# Shaping a nanobody interface with XisI

The target, XisI protein from Chloroflexota: MDRIDDYVEVVRHAVADYANATTFQASTFFSQDDEHDIYSVIVVPDLPRPFPARVVVMARIVGENIVIDEDTTDRPLYEALLRRGIPREKIILAYAGEQPPASN

The starting nanobody: QVKLEESGGGLVQAGRSLRLSCAASEHISSYEVLGWFRQAPGKERESVAVILVESDSTSYADSVKGRFTISRDNAKKTLYLQMNSLKPEDTAVYYCAAFNVFTLSKSSWGQGTQVTVSS

This is the structural model for those sequences.
């Protein structure tokens, strides 16, 4: 439960806000996996096939880092996290090719 | 945002054809989805035909398959809907749209053009 205090709640709330976006011809769903500290938003298009569902935002808490695995939005999650007080050095933009700090 | 303007609607007898055009203010190939939608009185807006820009794949509502054809001309920034063998049930306001589903950005819509099919 320690991880739920500061970082987990900030990340969960920031990711969940994307599921509040107005979507036309699509449904958006917030999804979480508490066991692995994964928070995501999935878009399910309401269009004739073939238009697959996709994860549009995904963040994980890994140790003391926040790893953003996916962000296809026009409002980057990392900026939302910065506004909520998370230091930039804690944020790893995996979708953009950043790597977590190496283990010593 | 792209501006979209539909034209080509009107009153037509059942069994006849119409071609709708949608002029765009910018290149339509920069969007994920291009489509035609329609709304009949008292009904919800429904998808008629869409193009997935990346693959150039098309999809149609079951009610229009074999009768309607969506196409585009990127050089002219125009989306088309060829409507053949029209039925009274096709009576609706027709809208074109260009949008990106996965950016969670706002979609762009035209003002609509009325198609009325008399029996």
């Amino acid at each position: 439960m320690d991880r739920i205090d500061d970082y987990v709640e900030v990340v969960r709330h920031a990711v969940a806000d994307y599921a509040n976006a107005t979507t036309f011809q699509a449904s958006t769903f917030f999804s979480q996996d508490d066991e692995h500290d994964i928070y995501s938003v999935i878009v399910v298009p309401d269009l004739p096939r073939p238009f697959p569902a996709r994860v549009v935002v995904m963040a994980r808490i890994v140790g003391e880092n926040i790893v953003i695995d996916e962000d296809t939005t026009d409002r980057p999650l990392y900026e939302a996290l910065l506004r909520r007080g998370i230091p930039r050095e804690k944020i790893i933009l995996a979708y953009a090719g950043e790597q977590p700090p190496a283990s010593n | 945002q792209v501006k979209l303007e539909e034209s080509g609607g009107g009153l037509v007898q059942a069994g006849r054809s119409l071609r709708l055009s949608c002029a765009a203010s910018e290149h339509i190939s920069s969007y994920e989805v291009l489509g035609w939608f329609r709304q009949a009185p008292g009904k919800e807006r429904e998808s008629v035909a869409v193009i997935l820009v990346e693959s150039d794949s098309t999809s149609y509502a079951d009610s229009v398959k074999g009768r309607f054809t969506i196409s585009r001309d990127n050089a002219k920034k125009t989306l088309y809907l060829q409507m053949n063998s029209l039925k009274p049930e096709d009576t609706a306001v027709y809208y074109c749209a260009a949008f990106n589903v996965f950016t969670l950005s706002k979609s762009s819509w035209g003002q609509g053009t009325q198609v009325t099919v008399s029996s």

The site on the target includes helix residue Y18, a mostly loop stretch from A21 to T28, strand residues V43, P45, R54 and V56, and loops spanning L47 to P52 and T72 to R75. The nanobody meets it with its three binding loops, CDR1, CDR2 and CDR3, and part of its framework. Numbering is sequential along each chain and follows no antibody scheme.

The structures and binding effects described here may be plausible, but all are computed and none is measured. Each variant changes the parent, meaning the best nanobody so far.

## CDR3 and its neighbouring loops

Problem: What follows from changing F to Y at position 99 and T to N at position 103, both in CDR3?

Solution: Computed binding drops sharply, and the starting design stays the parent. There, F99 rests against target L47, and T103 forms a backbone-to-backbone hydrogen bond with target D74. The variant cannot be placed reliably on the target, so its contacts are unknown.

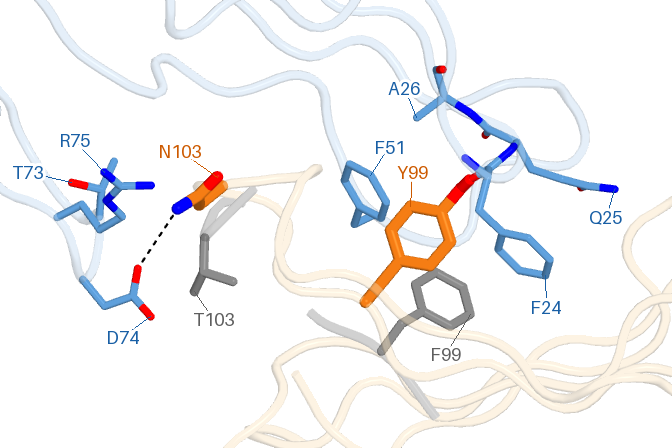
F to Y at position 99 and T to N at position 103, with old side chains gray, new ones orange, and target residues including F24, Q25 and D74 blue. Each close-up shows one of several predicted models, with close polar atoms joined by dashes; the text counts only contacts that most of the models share.

Problem: How does the nanobody fare with S to K at position 59 in CDR2, plus L to Y at position 104 and S to E at position 105 in CDR3?

Solution: It is predicted to bind far worse, and the parent stays. Originally S59 touches target P48, S105 grazes D74, and L104 nestles among Y18, V56 and T73. Tyrosine may be too bulky for that space, but the variant yields no dependable structure, and either new charge could also matter.

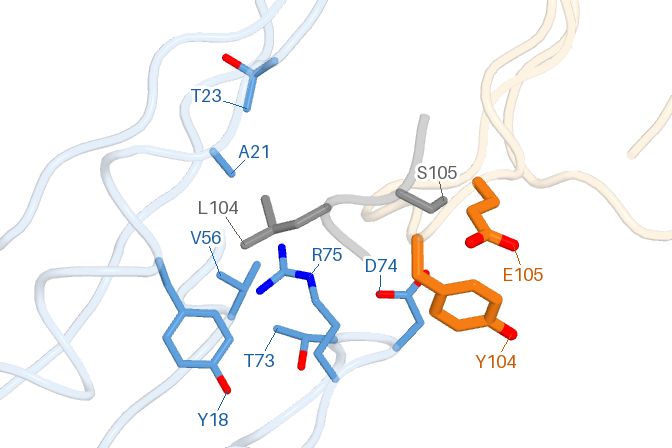
L to Y at position 104 and S to E at position 105, overlaid on the parent's pose near target Y18, V56 and D74.

Problem: What about V to M at position 33 in CDR1, with F to T at position 102 in CDR3?

Solution: Predicted binding is about the same, and neither change is kept. M33 touches target P50 and F51, where valine touches L47 and F51. T102 preserves phenylalanine's contacts with target F51 and V56 and its backbone bond to T72, but gives up V43, P45 and R54. Either threonine suffices or methionine offsets a loss.

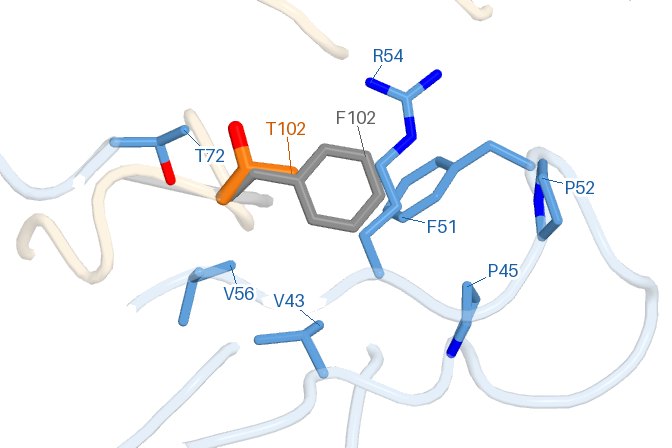
F to T at position 102, beside target V43, P45, F51 and V56.

Problem: What happens when CDR3 takes F to V at position 99, T to H at position 103 and L to Y at position 104?

Solution: The combination is expected to hurt binding badly and is dropped. No trustworthy arrangement emerges to compare with the parent's contacts at target L47, D74 and Y18. Y104 recurs in a large loss, which casts suspicion on it without isolating it.

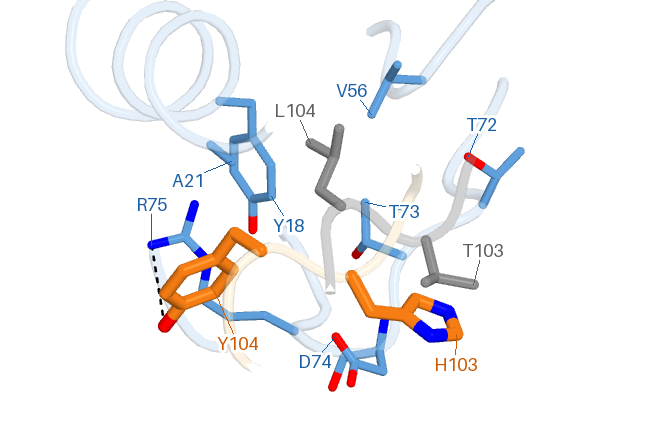
L to Y at position 104 and T to H at position 103, near target Y18, V56 and D74.

Problem: What does L to Y at position 52, in CDR2, do alone?

Solution: Computed binding holds roughly level, so leucine stays. Leucine lies against target F51, whereas tyrosine meets L47 and P48, and framework F37 loses target Q25. This looks like an even exchange of packing.

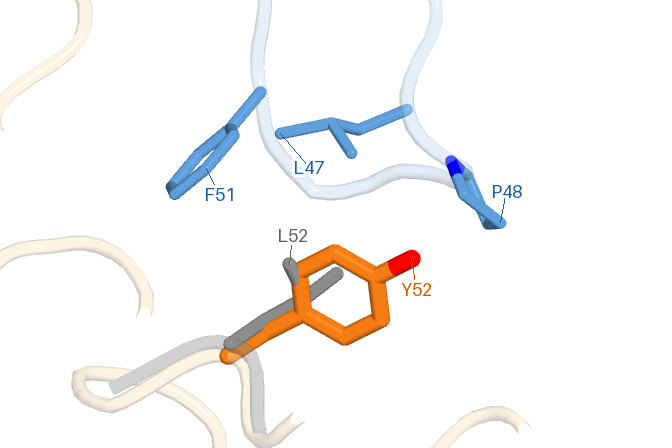
L to Y at position 52 near target L47, P48 and F51, with the parent overlaid on the new pose.

## Around target P45 and the T72 loop

Problem: What is the effect of V to M at position 101 and T to S at position 103, in CDR3?

Solution: The pair is predicted to improve binding, and this variant becomes the parent. M101 keeps valine's contact with target P45 but not F51. S103 retains the backbone bond to target D74 and also settles against T73. Target L47 trades binder V33 for V50. A flexible methionine and a smaller serine may seat the loop better, though their shares cannot be separated.

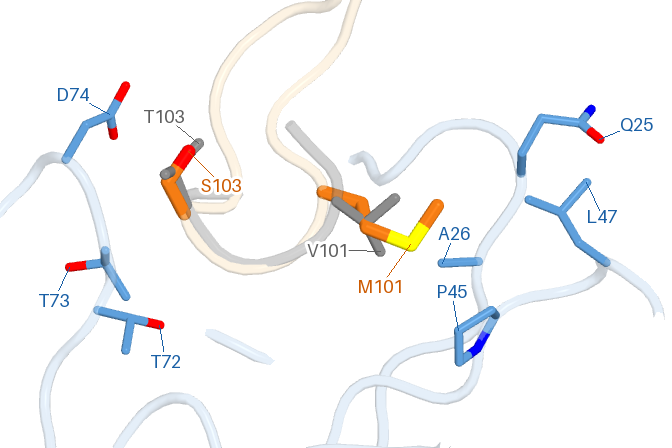
V to M at position 101 and T to S at position 103, near target P45, T73 and D74.

Problem: How does V to L at position 33, in CDR1, compare?

Solution: Computed binding goes up, and L33 is carried forward. Both side chains touch target F51, and the gains appear in CDR3: M101 reaches target Q25 and V43, and S103 hydrogen-bonds to the backbone of T72. The larger leucine may act by nudging the neighbouring loop.

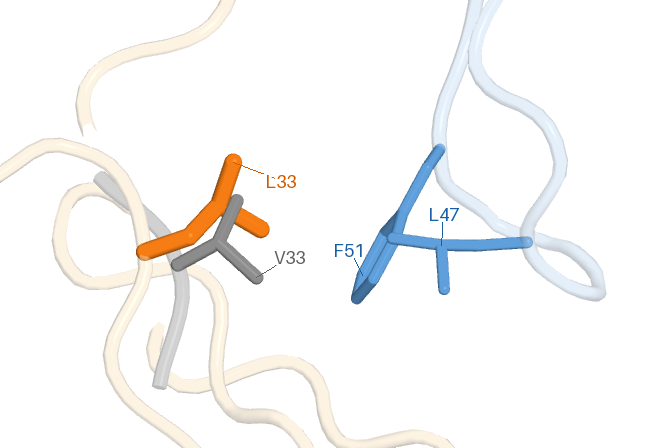
V to L at position 33, beside target L47 and F51.

Problem: What comes of M to I at position 101 with S to T at position 103?

Solution: The variant is predicted to bind worse and is set aside. I101 holds target A26 and P45 but lacks methionine's reach to Q25 and V43. T103 keeps the bond to target D74 and leans on T72 and T73, without serine's hydrogen bond to T72. Both replacements branch next to the backbone, which may restrict the fit.

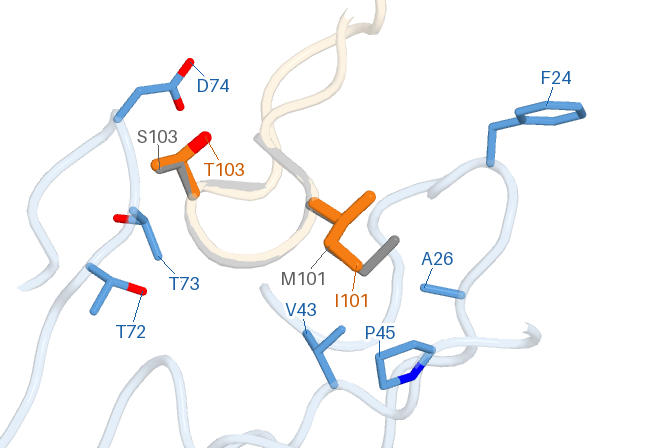
M to I at position 101 and S to T at position 103, near target A26, V43, P45 and T72.

Problem: What does S in place of F at position 102 do to this parent?

Solution: It is predicted to impair binding severely, so F102 stays. The ring lies across target V43, P45, R54 and V56, a largely nonpolar patch. The variant has no reliable placement, plausibly because small, polar serine cannot cover that surface.

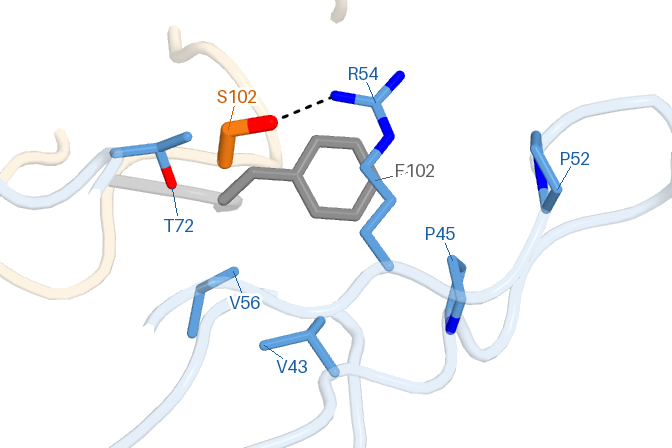
F to S at position 102, beside target V43, P45, R54 and V56.

Problem: How does CDR3 respond to S to H at position 103 and S to D at position 107?

Solution: Together they are expected to help binding, and both enter the parent. H103 keeps the backbone bond to target D74 but loses serine's bond to T72. Where S107 only brushes target F24, D107 rests on T23 and hydrogen-bonds to both T23 and the F24 backbone. Framework R45 also gains target F24, while Q25 trades binder M101 for L33. Aspartate, a good hydrogen-bond acceptor, seems the likelier contributor but is not tested alone.

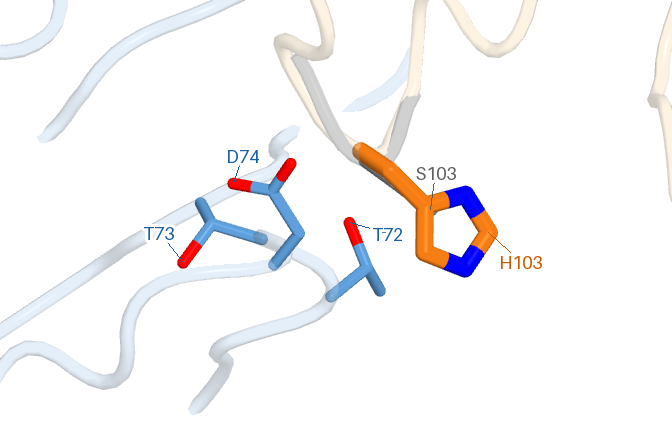
S to H at position 103, beside target T72, T73 and D74.

## The middle of CDR3, with CDR1 alongside

Problem: What results from M to V at position 101 plus F to S at position 102?

Solution: Computed binding goes down, and the parent stands. V101 touches target Q25, A26 and F51 but loses P45. S102 touches target F51 and keeps the backbone bond to T72, yet leaves V43, P45, R54 and V56. New contacts from binder L33 and L52 to target P50 apparently do not compensate.

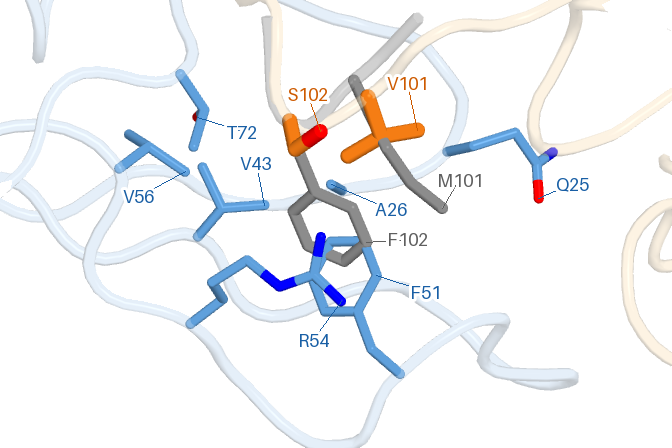
F to S at position 102 and M to V at position 101, near target A26, F51 and V56.

Problem: What if S to R at position 30, in CDR1, accompanies H to T at position 103 and D to S at position 107?

Solution: This variant is predicted to bind far worse and is discarded. Neither residue at position 30 makes a lasting target contact, and position 103 keeps its bond to target D74. S107 loses aspartate's hydrogen bonds to target T23 and F24, and framework R45 leaves F24. That points toward position 107, although the other changes may contribute.

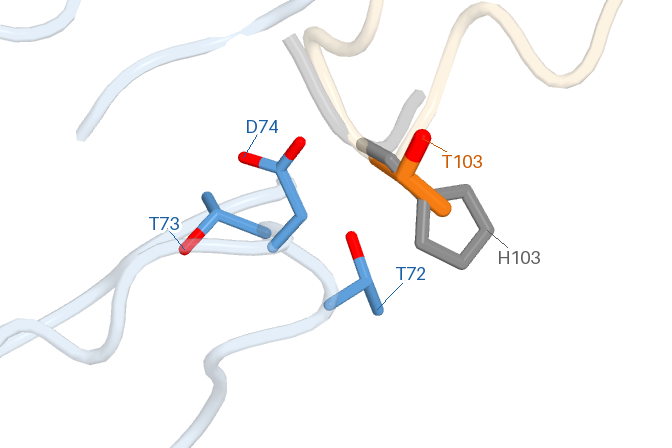
H to T at position 103, beside target T72, T73 and D74.

Problem: How do S to D at position 29, in CDR1, and F to S at position 102 fare together?

Solution: They are expected to hurt binding and are not kept. Position 29 has no stable target contact before or after. S102 retains the backbone bond to target T72 but none of the ring's packing. Binder E32 gains a salt bridge to target R54, seemingly too little to make up for it.

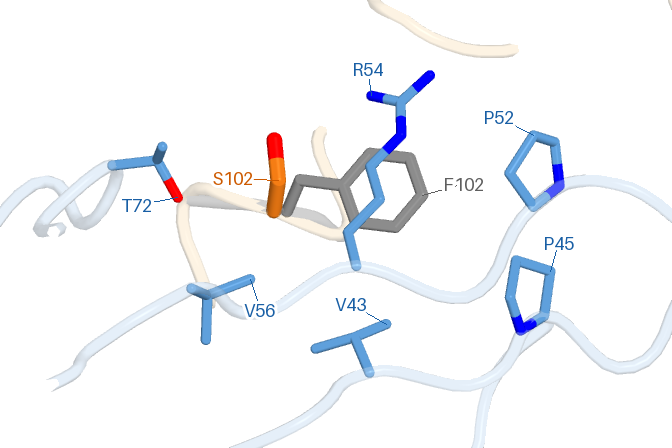
F to S at position 102, near target V43, R54, V56 and T72.

Problem: What follows from L to V at position 33, M to G at position 101 and H to T at position 103?

Solution: Computed binding falls steeply, leaving the parent in place. There, L33 touches target Q25 and L47, M101 touches A26 and P45, and H103 bonds to D74. The variant gives no credible complex. Glycine removes a side chain and may loosen CDR3, but the cause is not isolated.

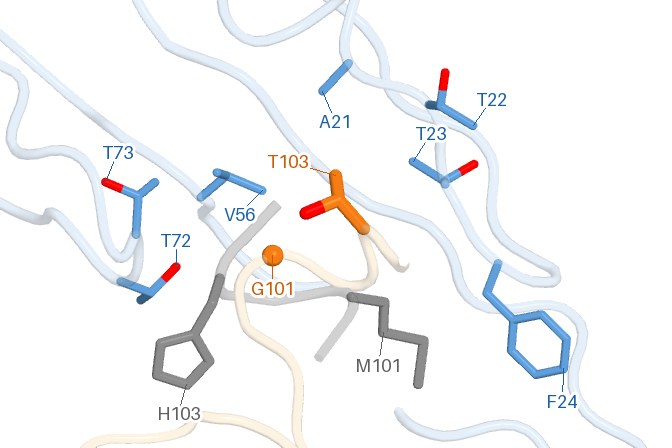
M to G at position 101 and H to T at position 103, with target T23, F24, T72 and T73.

Problem: What does F to S at position 102 do alone, now that the parent carries H103 and D107?

Solution: It is predicted to impair binding, and F102 remains. The backbone bond to target T72 survives and binder E32 again pairs with R54, but packing on V43, P45, R54 and V56 disappears. With no other change involved, that lost packing is the likely cost.

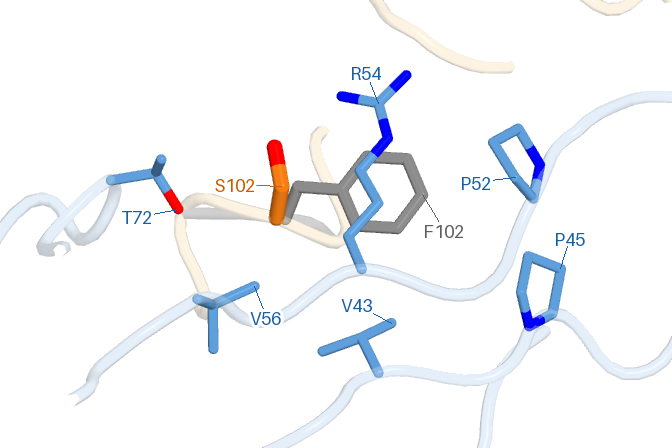
F to S at position 102, against target V43, P45, R54 and V56.

## CDR2 and the target's P50 and F24 loops

Problem: What happens with L to A at position 52 and S to Y at position 57 in CDR2, plus H to S at position 103?

Solution: The variant is predicted to bind better and becomes the parent. A52 touches target P50 as well as leucine's partner F51, and Y57 replaces serine against P50. S103 adds packing on target T73 and keeps the D74 bond. Binder E32, F99 and M101 gain target F51, F24 and Q25 respectively, while S105 loses a hydrogen bond to D74. Aromatic rings often stack well on proline, and alanine may make room, but no single change can claim the gain.

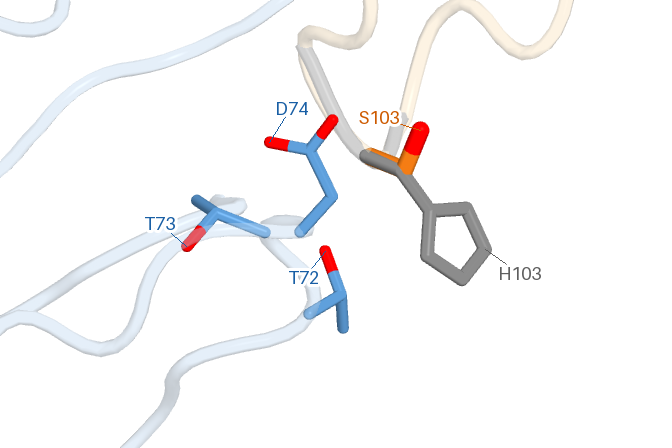
H to S at position 103, beside target T72, T73 and D74.

Problem: What about V to Q at position 50 and S to M at position 55 in CDR2, with S to Q at position 105 in CDR3?

Solution: Computed binding goes down, so the parent is retained. Q50 hydrogen-bonds to target Q25 and M55 lies on P50 and F51, where the old residues make only glancing contact. Position 105 still just grazes target D74, and binder L33 loses F51. These contacts, mostly gains, do not explain the decline.

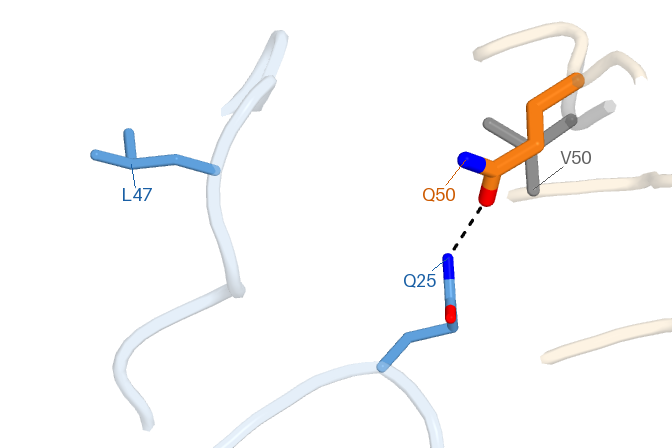
V to Q at position 50, beside target Q25 and L47.

Problem: What is the effect of Y to A at position 57 and F to T at position 99?

Solution: The pair is expected to hurt binding greatly and is dropped. A57 loses tyrosine's contact with target P50. T99 keeps target F24 and hydrogen-bonds to T23, but leaves Q25. Framework F37 and R45 lose target Q25 and F24 respectively, although binder L33 and A97 gain F24. Removing both rings probably costs more packing than this rearrangement restores.

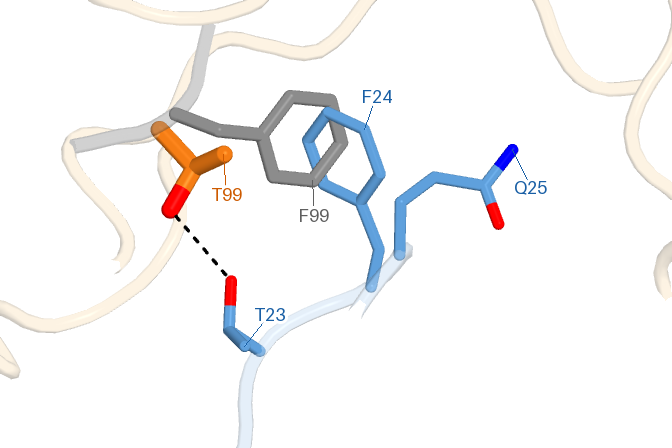
F to T at position 99, beside target T23, F24 and Q25.

## The whole interface

The best design overall: QVKLEESGGGLVQAGRSLRLSCAASEHISSYELLGWFRQAPGKERESVAVIAVESDYTSYADSVKGRFTISRDNAKKTLYLQMNSLKPEDTAVYYCAAFNMFSLSKDSWGQGTQVTVSS

It carries V to L at position 33, L to A at position 52, S to Y at position 57, V to M at position 101, T to S at position 103 and S to D at position 107. It is predicted to bind far better than the start, with a confidently modelled interface.

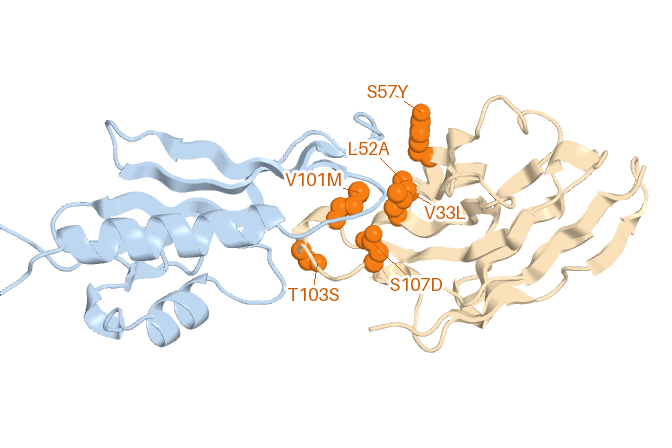
The final complex, with the target pale blue, the binder pale orange and side chains that differ from the start as orange spheres.

The predictions favor a CDR3 rich in large nonpolar side chains: F99 on target F24 and Q25, flexible M101 across A26 and P45, F102 over V43, P45, R54 and V56, and L104 beside Y18 and T73. Position 103 bonds to target D74 through its backbone, and both serine and histidine appear there in improved designs. Position 107 appears to suit a hydrogen-bond acceptor such as aspartate, facing target T23 and the F24 backbone.

Around that core, they favor leucine at position 33 against target F51, small A52 paired with aromatic Y57 at P50, and framework F37, R45 and W109 on F24. They argue most directly against serine at position 102, although threonine is tolerated there alongside M33. Replacing F99, putting tyrosine at 104, shortening M101 and removing D107 also look best avoided, with the caution that each is tested only alongside other changes.